This thread is about a nanobody against ferrous iron transport protein A (FeoA) from Vampirovibrio, a small protein linked to bacterial iron uptake. Everything here, structures and outcomes alike, is computed; nobody has measured binding in an assay.

Target sequence: MQLLQADVGKTLFIRTIADPQAATAAIRLGISSGETVVLAAKVPGGPLVLQRGNVEIALGRDICKHIEVDAE

Starting nanobody: EVQLQESGGGLVQAGGSLRLSCAASGSLPSDSVMGWYRQAPGKQREVVAVISSDGTANYVDSVKGRFTISRDNAKNTVYLQMNSLKPEDTAVYYCNVYKPYGVSIVEWGKGTLVTVSS

The predicted pose of the binder on its target:
Amino acid sequence: MQLLQADVGKTLFIRTIADPQAATAAIRLGISSGETVVLAAKVPGGPLVLQRGNVEIALGRDICKHIEVDAE
Amino acid sequence: EVQLQESGGGLVQAGGSLRLSCAASGSLPSDSVMGWYRQAPGKQREVVAVISSDGTANYVDSVKGRFTISRDNAKNTVYLQMNSLKPEDTAVYYCNVYKPYGVSIVEWGKGTLVTVSS
């Protein structure tokens, strides 16, 4: 499923990040294929917030649109 | 590196008002978004309101009409005016800052407790 369609509070497994530039930006902060994250928040009209361990990462929708996940 | 400090929390009777402040120290990107989140006991942290650098604000429905977010870019400070407070507004309130595009670490404050008693 697309990340933008996921529900807040769900644990998500990152399947793919389809765009090379988006993948490069995300991997700097530990967001890559094979990682498990929690969708901590959807900001109205704004980014998604993912929790990875003890760190929360804001992903703009320009990045999120390239990400496919599986809900767990 | 940005550090965030909240203030203005406390105990208030239902129907009362509080004004929260959050000051950012360090360099803040000119396009930064600041926001207020809250976490009630036993619940997930939820967004309350966000405000972009141009002053555009967005609210969740449960606080619309009662809460007002504002920011002072010269002081790198965000405010939350909370009116008509209800017991269900009781939570630790956190401010944060992030970029609206790309990928960034969300910077969080340490939180300020707001308790609304009946």

Residues are numbered sequentially along each chain, not by an antibody scheme. In the starting model, the third binding loop (CDR3) does most of the work. Binder Val103 sits in a greasy patch made by the target's Ala25, Ala26, Leu29, Leu59 and Ile63, and binder Tyr98 covers the target's Val43, Pro47 and Ala58. The backbones of binder Gly102, Ser104 and Val106 hydrogen-bond along target residues 56 to 62. From the framework, binder Tyr37, Arg45, Val47 and Trp108 add contacts with the target's Ala41, Pro44 and Glu56. This is the first working design, and each mutant below is compared with the working design of its moment.

Introducing tyrosine 101 to arginine and valine 103 to isoleucine, both in CDR3, is predicted to leave binding about the same, so the working design stays. Tyr101 rests against the target's Asp62, while Arg101 only grazes Asp62 and Gly60. Ile103 keeps all five of Val103's target neighbors, probably because one greasy side chain replaces another of similar size.

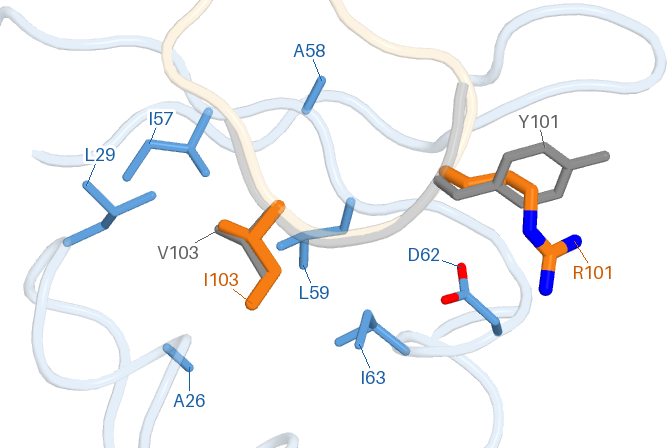
Close-up of tyrosine 101 to arginine and valine 103 to isoleucine, with the old side chains gray, the new ones orange and target residues such as Leu29, Asp62 and Ile63 blue. Only one of the repeated predictions is pictured each time, with dashes for its possible hydrogen bonds; the text goes by what most predictions agree on, which may be fewer bonds.

The next mutant combines tyrosine 98 to phenylalanine, tyrosine 101 to glutamate and serine 104 to asparagine. Binding of the target after these changes is predicted to deteriorate badly, and the working design stays. The model can't place this complex reliably, so there are no new contacts to read. One plausible contributor is Glu101, which would bring a negative charge to the spot where Tyr101 meets the target's negatively charged Asp62.

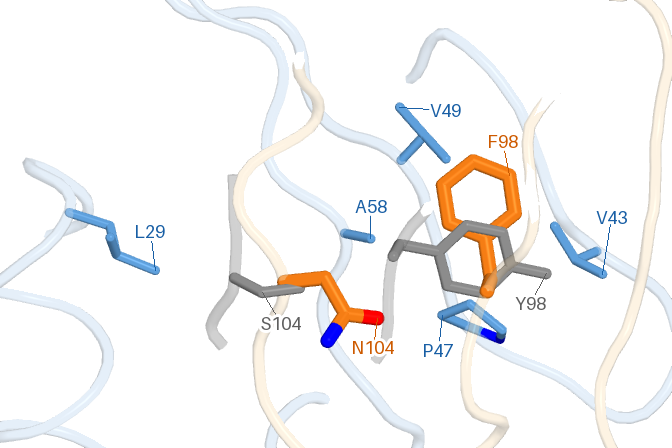
Close-up of tyrosine 98 to phenylalanine and serine 104 to asparagine, with the target's Val43, Pro47 and Ala58 among the residues drawn.

If the binder undergoes tyrosine 101 to valine and glycine 102 to asparagine, its complex with the target is expected to form far less readily, and the working design stays. Again the model settles on no trustworthy arrangement. In the working design, Gly102's backbone hydrogen-bonds to the target's Gly60 and Asp62. Asparagine adds a side chain where there was none, which may disturb that stretch, though Val101 could share the blame.

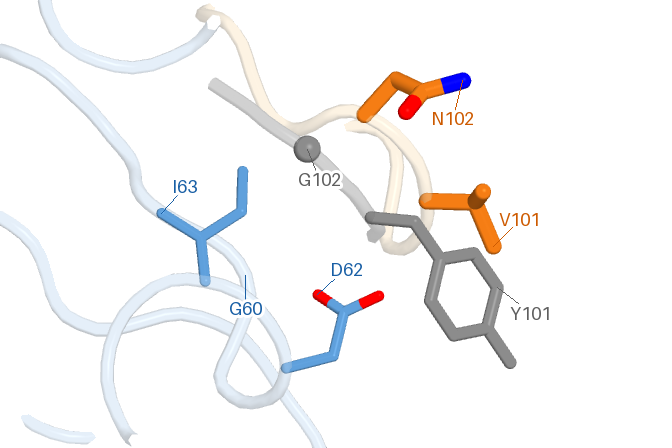
Close-up of tyrosine 101 to valine and glycine 102 to asparagine, with the target's Gly60, Asp62 and Ile63.

Now a mutant with tyrosine 98 to methionine, tyrosine 101 to tryptophan and isoleucine 105 to alanine. Annotation for the set: predicted affinity-neutral, so the working design stays. Met98 keeps the target's Val43, Pro47 and Ala58 and adds Val49, and Trp101 still covers Asp62. Ala105 loses Ile105's firm hold on the target's Leu29 and Val55, presumably because it is so much smaller. The gains and losses may roughly cancel.

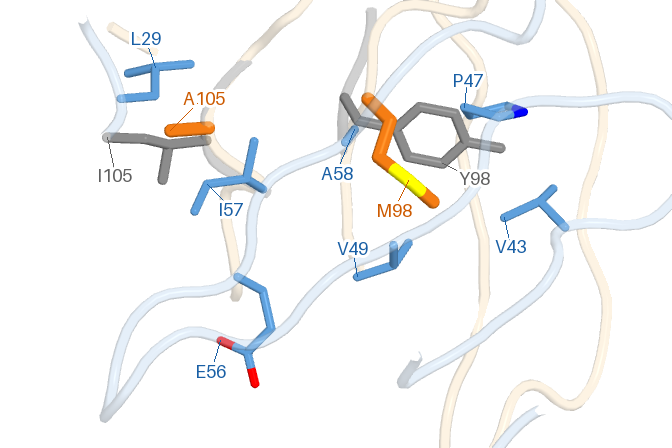
Close-up of tyrosine 98 to methionine and isoleucine 105 to alanine, with the target's Leu29, Val43, Pro47 and Ala58 among the residues drawn.

Introducing aspartate 54 to glutamate and threonine 56 to isoleucine in CDR2, plus lysine 99 to arginine in CDR3, is predicted to leave binding about the same. The working design stays. Positions 54 and 56 have no steady contact with the target before or after, which fits the flat result. Arg99, like Lys99, makes only light contact at the target's Pro47, now reaching Ala58 too, and it keeps the positive charge.

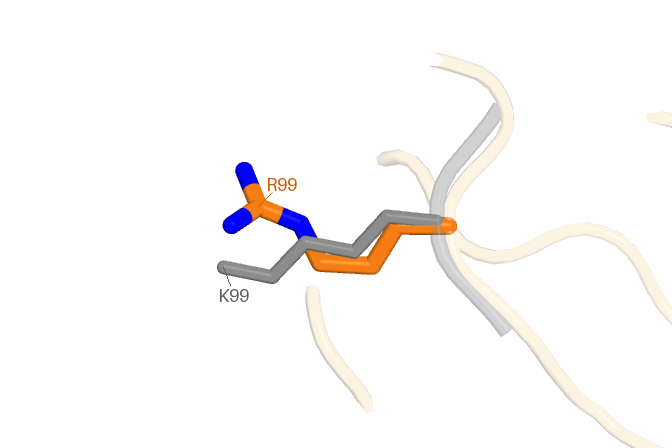
Close-up of lysine 99 to arginine, where no target residue is close enough to be drawn.

Next come asparagine 58 to lysine in CDR2, tyrosine 101 to arginine and valine 103 to alanine. Binding of the target by this binder is predicted to improve, and the mutant becomes the working design. Asn58 only grazes the target's Pro44, whereas the longer Lys58 lies along Pro44 and Gly45, a likely gain. Arg101 stays on Asp62. Ala103 keeps Ala25 and Ala26 but gives up Leu29, Leu59 and Ile63, and the salt bridge from binder Arg45 to the target's Glu56 disappears. Those losses don't explain an improvement, and no single change can claim it.

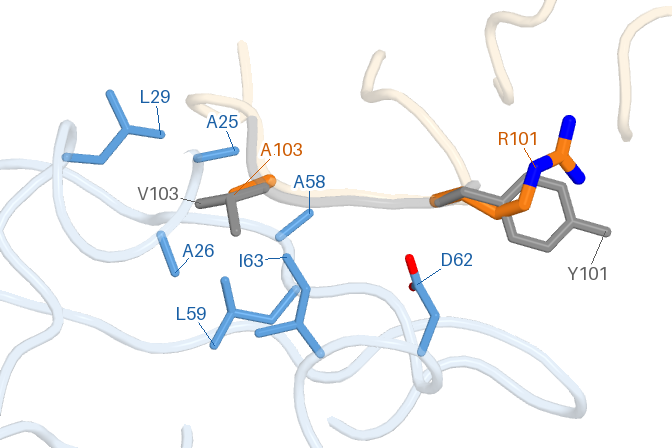
Close-up of tyrosine 101 to arginine and valine 103 to alanine, with the target's Ala25, Ala26, Leu29 and Asp62 among the residues drawn.

If the binder undergoes isoleucine 105 to valine and valine 106 to threonine, its complex with the target is expected to form less readily, so the working design stays. Val105 has only a light touch on the target's Leu29, Glu56 and Ile57. Thr106 keeps its backbone hydrogen bond to Glu56 but loses Val49, Ile57 and Ala58, perhaps because threonine is more polar than valine. The Arg45 salt bridge to Glu56 returns here, without rescuing the prediction.

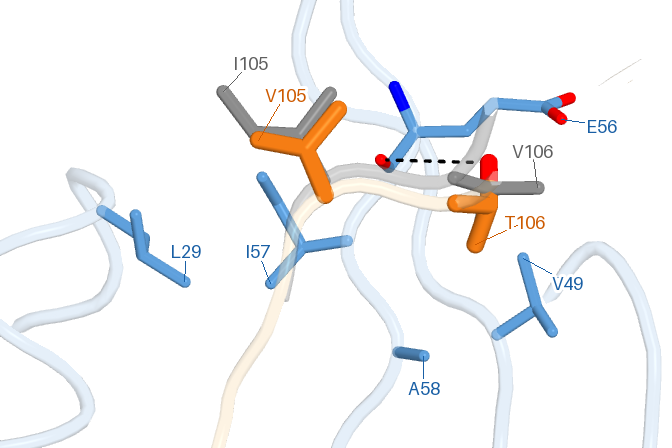
Close-up of isoleucine 105 to valine and valine 106 to threonine, with the target's Leu29, Val49, Glu56, Ile57 and Ala58.

The following mutant has proline 100 to phenylalanine and arginine 101 back to tyrosine. Annotation for the pair: predicted affinity-enhancing, and it becomes the working design. Pro100 only skims the target's Pro47 and Gly60, while Phe100 settles on Gly46 and Pro47, where a large aromatic ring probably offers more greasy surface. Tyr101 holds Asp62 as Arg101 did. The Arg45 salt bridge is back, and binder Val47 lets go of Pro44.

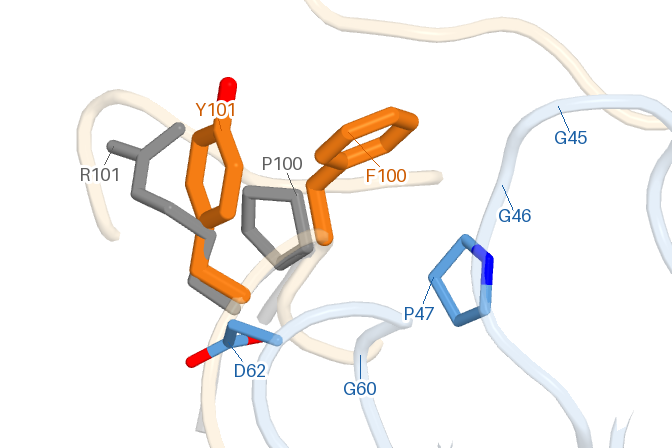
Close-up of proline 100 to phenylalanine and arginine 101 to tyrosine, with the target's Gly45, Gly46, Pro47, Gly60 and Asp62.

Introducing valine 50 to tyrosine in CDR2, with tyrosine 98 to phenylalanine and glycine 102 to threonine, is predicted to lower binding severely. The working design stays. The model finds no dependable placement, so the contacts can't say which change hurts. At stake are Val50's contact with the target's Val43, Tyr98's with Pro47 and Ala58, and Gly102's backbone bonds. Bulk added at 50 and 102 is a reasonable suspect.

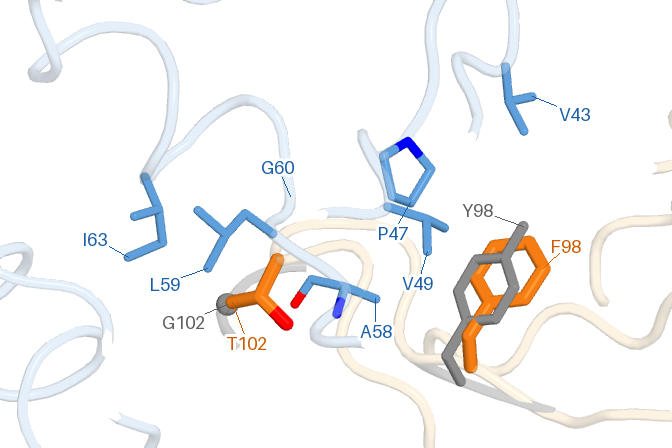
Close-up of tyrosine 98 to phenylalanine and glycine 102 to threonine, laid onto the earlier design's pose, with the target's Pro47, Ala58 and Gly60 among the residues drawn.

Then tyrosine 98 to phenylalanine, tyrosine 101 to histidine and glycine 102 to isoleucine. Binding of the target after these changes is predicted to deteriorate badly, and the working design stays. Phe98 actually touches more, adding the target's Val43 to Pro47 and Ala58, and His101 hydrogen-bonds to Asp62. But Ile102 keeps only the backbone bond to Gly60, losing the one to Asp62, possibly because of its bulk. Binder Phe100 also slips off Pro47, and Trp108 no longer rests on Glu56.

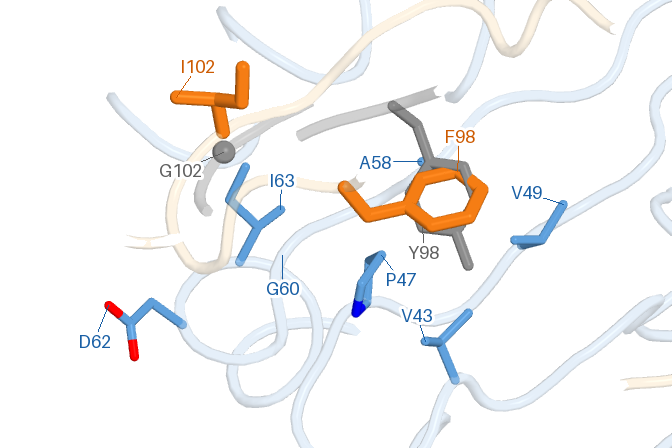
Close-up of tyrosine 98 to phenylalanine and glycine 102 to isoleucine, with the target's Val43, Pro47, Gly60 and Asp62 among the residues drawn.

If the binder undergoes tyrosine 98 to histidine, lysine 99 to arginine and isoleucine 105 to proline, its complex with the target is expected to form more readily. This mutant becomes the working design. His98 covers the same Pro47 and Ala58 as Tyr98, and Arg99 touches them as lightly as Lys99 did. Pro105 keeps the target's Leu29 but drops Val55, and binder Val47 regains Pro44. The contacts barely change, so they don't really account for the gain.

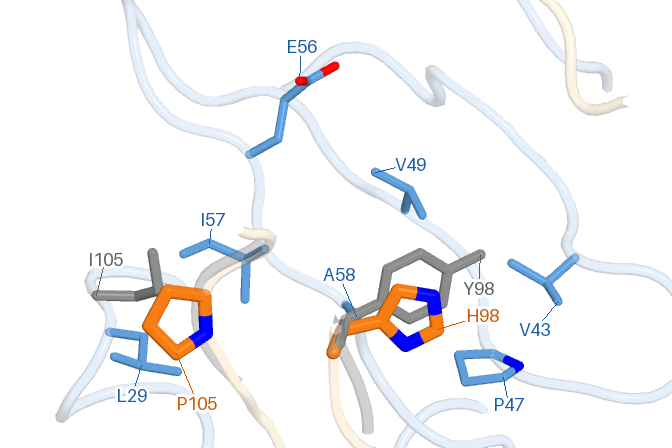
Close-up of tyrosine 98 to histidine and isoleucine 105 to proline, with the target's Leu29, Pro47 and Ala58 among the residues drawn.

Next, lysine 58 to valine, tyrosine 101 to serine and proline 105 to alanine. Annotation for the set: predicted to be strongly affinity-reducing, so the working design stays. Val58 still meets the target's Pro44, but Ser101 only brushes Gly60 and Asp62, and Ala105 only brushes Leu29 and Glu56. Both side chains are smaller than those they replace, which likely costs contact. Binder Tyr37 also loses Ala41, and Val106 loses Val49.

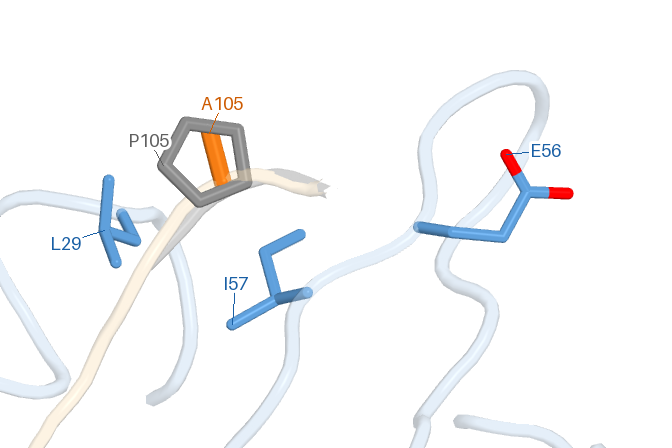
Close-up of proline 105 to alanine, with the target's Leu29, Glu56 and Ile57.

Introducing arginine 99 to methionine, tyrosine 101 to lysine and serine 104 to lysine is predicted to lower binding severely, and the working design stays. Surprisingly, the changed positions hold up: Lys101 stays on the target's Asp62, Lys104 keeps the backbone bond to Ala58, and Met99 loses only a light touch on Ala58. The damage shows in their neighbors, as binder Tyr37 loses Ala41, His98 trades Ala58 for Val43, and Phe100 loses Gly46. That hardly explains so large a drop.

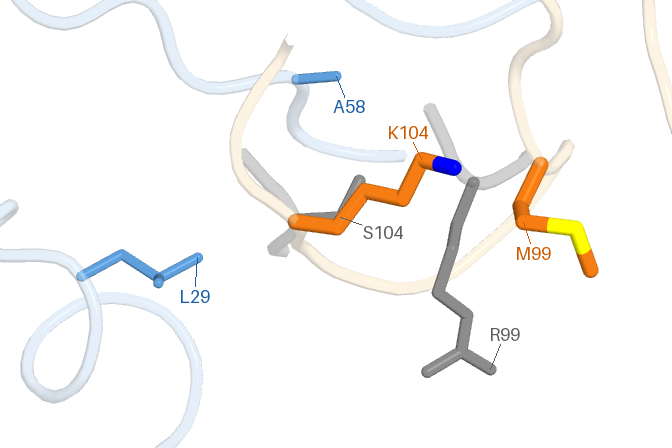
Close-up of arginine 99 to methionine and serine 104 to lysine, with the target's Leu29 and Ala58.

The next mutant carries histidine 98 back to tyrosine, phenylalanine 100 to methionine and serine 104 to glycine. Binding of the target is predicted to deteriorate badly, so the working design stays. Tyr98 gains the target's Val43, and Gly104 keeps the backbone bond to Ala58. Met100 holds Gly46 but loses Pro47, perhaps for want of an aromatic ring, and binder Pro105 comes away from Leu29.

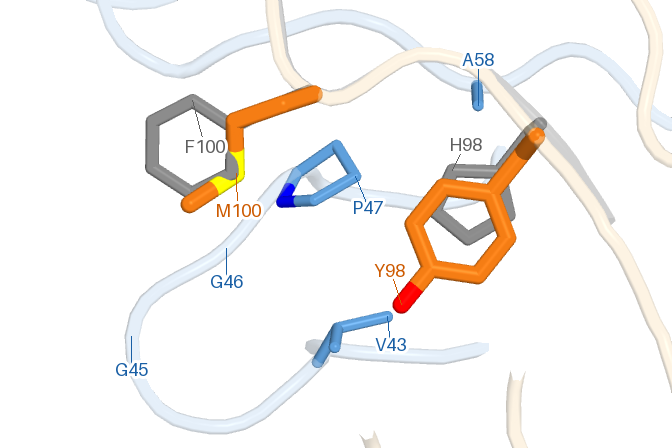
Close-up of histidine 98 to tyrosine and phenylalanine 100 to methionine, with the target's Val43, Gly46, Pro47 and Ala58 among the residues drawn.

If the binder undergoes lysine 58 to histidine and phenylalanine 100 to aspartate, its complex with the target is expected to form less readily, and the working design stays. His58 does fine on paper, touching the target's Pro44 and Gly45. Asp100 only grazes Gly46, Pro47 and Gly60. A small charged side chain is probably a poor substitute for a greasy ring against Pro47.

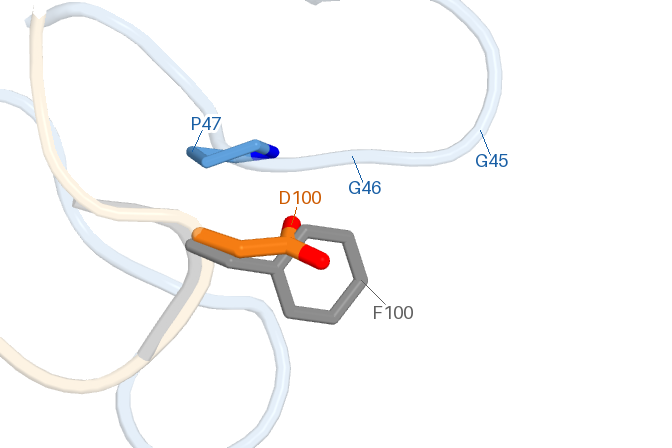
Close-up of phenylalanine 100 to aspartate, with the target's Gly45, Gly46 and Pro47.

Now lysine 58 to asparagine, phenylalanine 100 to proline and alanine 103 to proline. Annotation for the set: predicted to be strongly affinity-reducing, and the working design stays. Pro103 touches more of the target than Ala103, reaching Leu29, Leu59 and Ile63 as well as Ala25. Yet binder Tyr101 loses Asp62, and Gly102 loses both backbone hydrogen bonds. Two rigid prolines flanking that stretch may well disturb it.

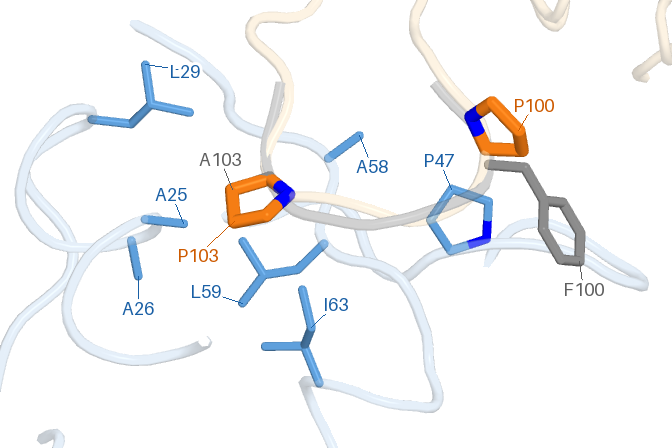
Close-up of phenylalanine 100 to proline and alanine 103 to proline, with the target's Ala25, Leu29, Pro47 and Ile63 among the residues drawn.

Introducing lysine 58 to threonine and tyrosine 59 to tryptophan in CDR2, plus glycine 102 to serine in CDR3, is predicted to lower binding severely. The working design stays. The model offers no reliable pose. Tyr59 has no steady target contact to lose, while Lys58 has Pro44 and Gly102 has its two backbone bonds. Even serine's small side chain may be unwelcome at 102, but this mutant can't isolate that.

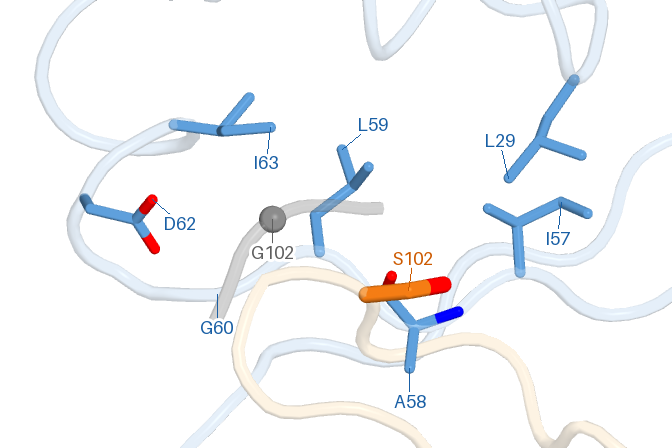
Close-up of glycine 102 to serine, laid onto the earlier design's pose, with the target's Leu29, Gly60 and Asp62 among the residues drawn.

Last, histidine 98 to tyrosine, arginine 99 to threonine and phenylalanine 100 to proline. Binding of the target after these changes is predicted to deteriorate badly, and the working design stays. Tyr98 again gains the target's Val43, but Thr99 barely reaches Ala58 and Pro100 only skims Pro47 and Gly60. Losing the phenylalanine's broad greasy surface is a likely part of the cost. Binder Tyr37 also loses Ala41.

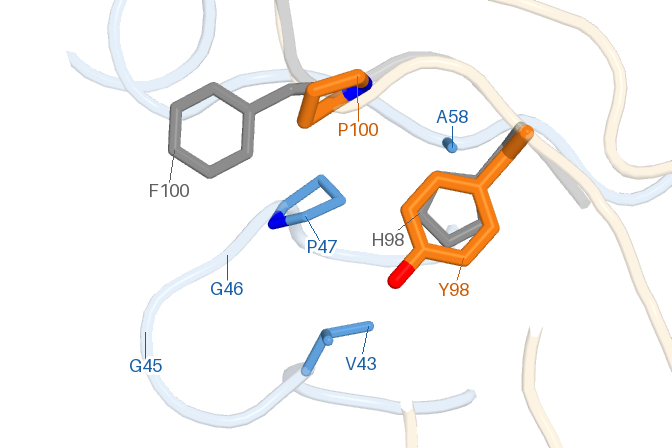
Close-up of histidine 98 to tyrosine and phenylalanine 100 to proline, with the target's Val43, Gly46, Pro47 and Ala58 among the residues drawn.

So the best design overall is the mutant that brought in His98, Arg99 and Pro105, on top of the earlier Lys58, Phe100 and Ala103. Position 101 ends as the tyrosine it started with. It is predicted to bind far better than the starting nanobody, with a confidently modelled interface.

Final nanobody: EVQLQESGGGLVQAGGSLRLSCAASGSLPSDSVMGWYRQAPGKQREVVAVISSDGTAKYVDSVKGRFTISRDNAKNTVYLQMNSLKPEDTAVYYCNVHRFYGASPVEWGKGTLVTVSS

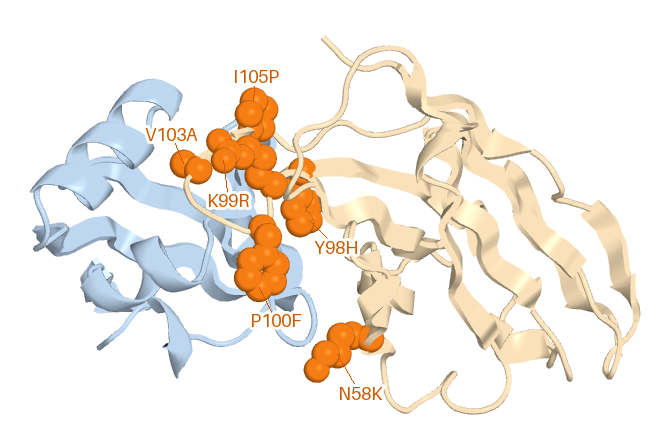
The whole final complex, with the target pale blue, the binder pale orange and the side chains that differ from the start shown as orange spheres.

What does this target want from a binder? The predictions favor a CDR3 that runs its backbone along target residues 56 to 62, with greasy or aromatic side chains on either side. Keep glycine at 102: asparagine, threonine, isoleucine and serine all appear in mutants predicted to be far worse, though always with other changes. Serine 104 looks similar, since asparagine, lysine and glycine there all come in poor company.

At position 100, facing the target's Gly46 and Pro47, the predictions favor phenylalanine over methionine, aspartate or proline. At 98, histidine is in the best design, tyrosine and methionine are workable in earlier ones, and phenylalanine appears only in mutants that fare far worse. At 101, against Asp62, tyrosine is the safe choice; arginine and tryptophan are tolerated, while glutamate, valine, histidine, serine and lysine all sit in failing sets. Because arginine and lysine part ways, positive charge alone isn't the answer.

Position 103 accepts small or greasy side chains (alanine, valine, isoleucine), but proline there goes with a large loss. Position 105 favors proline in the final setting, and valine at 106 looks better than threonine. In CDR2, lysine 58 suits the target's Pro44, but its own share is never isolated. Arginine or lysine at 99 seems safer than methionine or threonine, with the same caveat. More contact isn't automatically better, either: several mutants gain target neighbors and are still predicted to bind worse.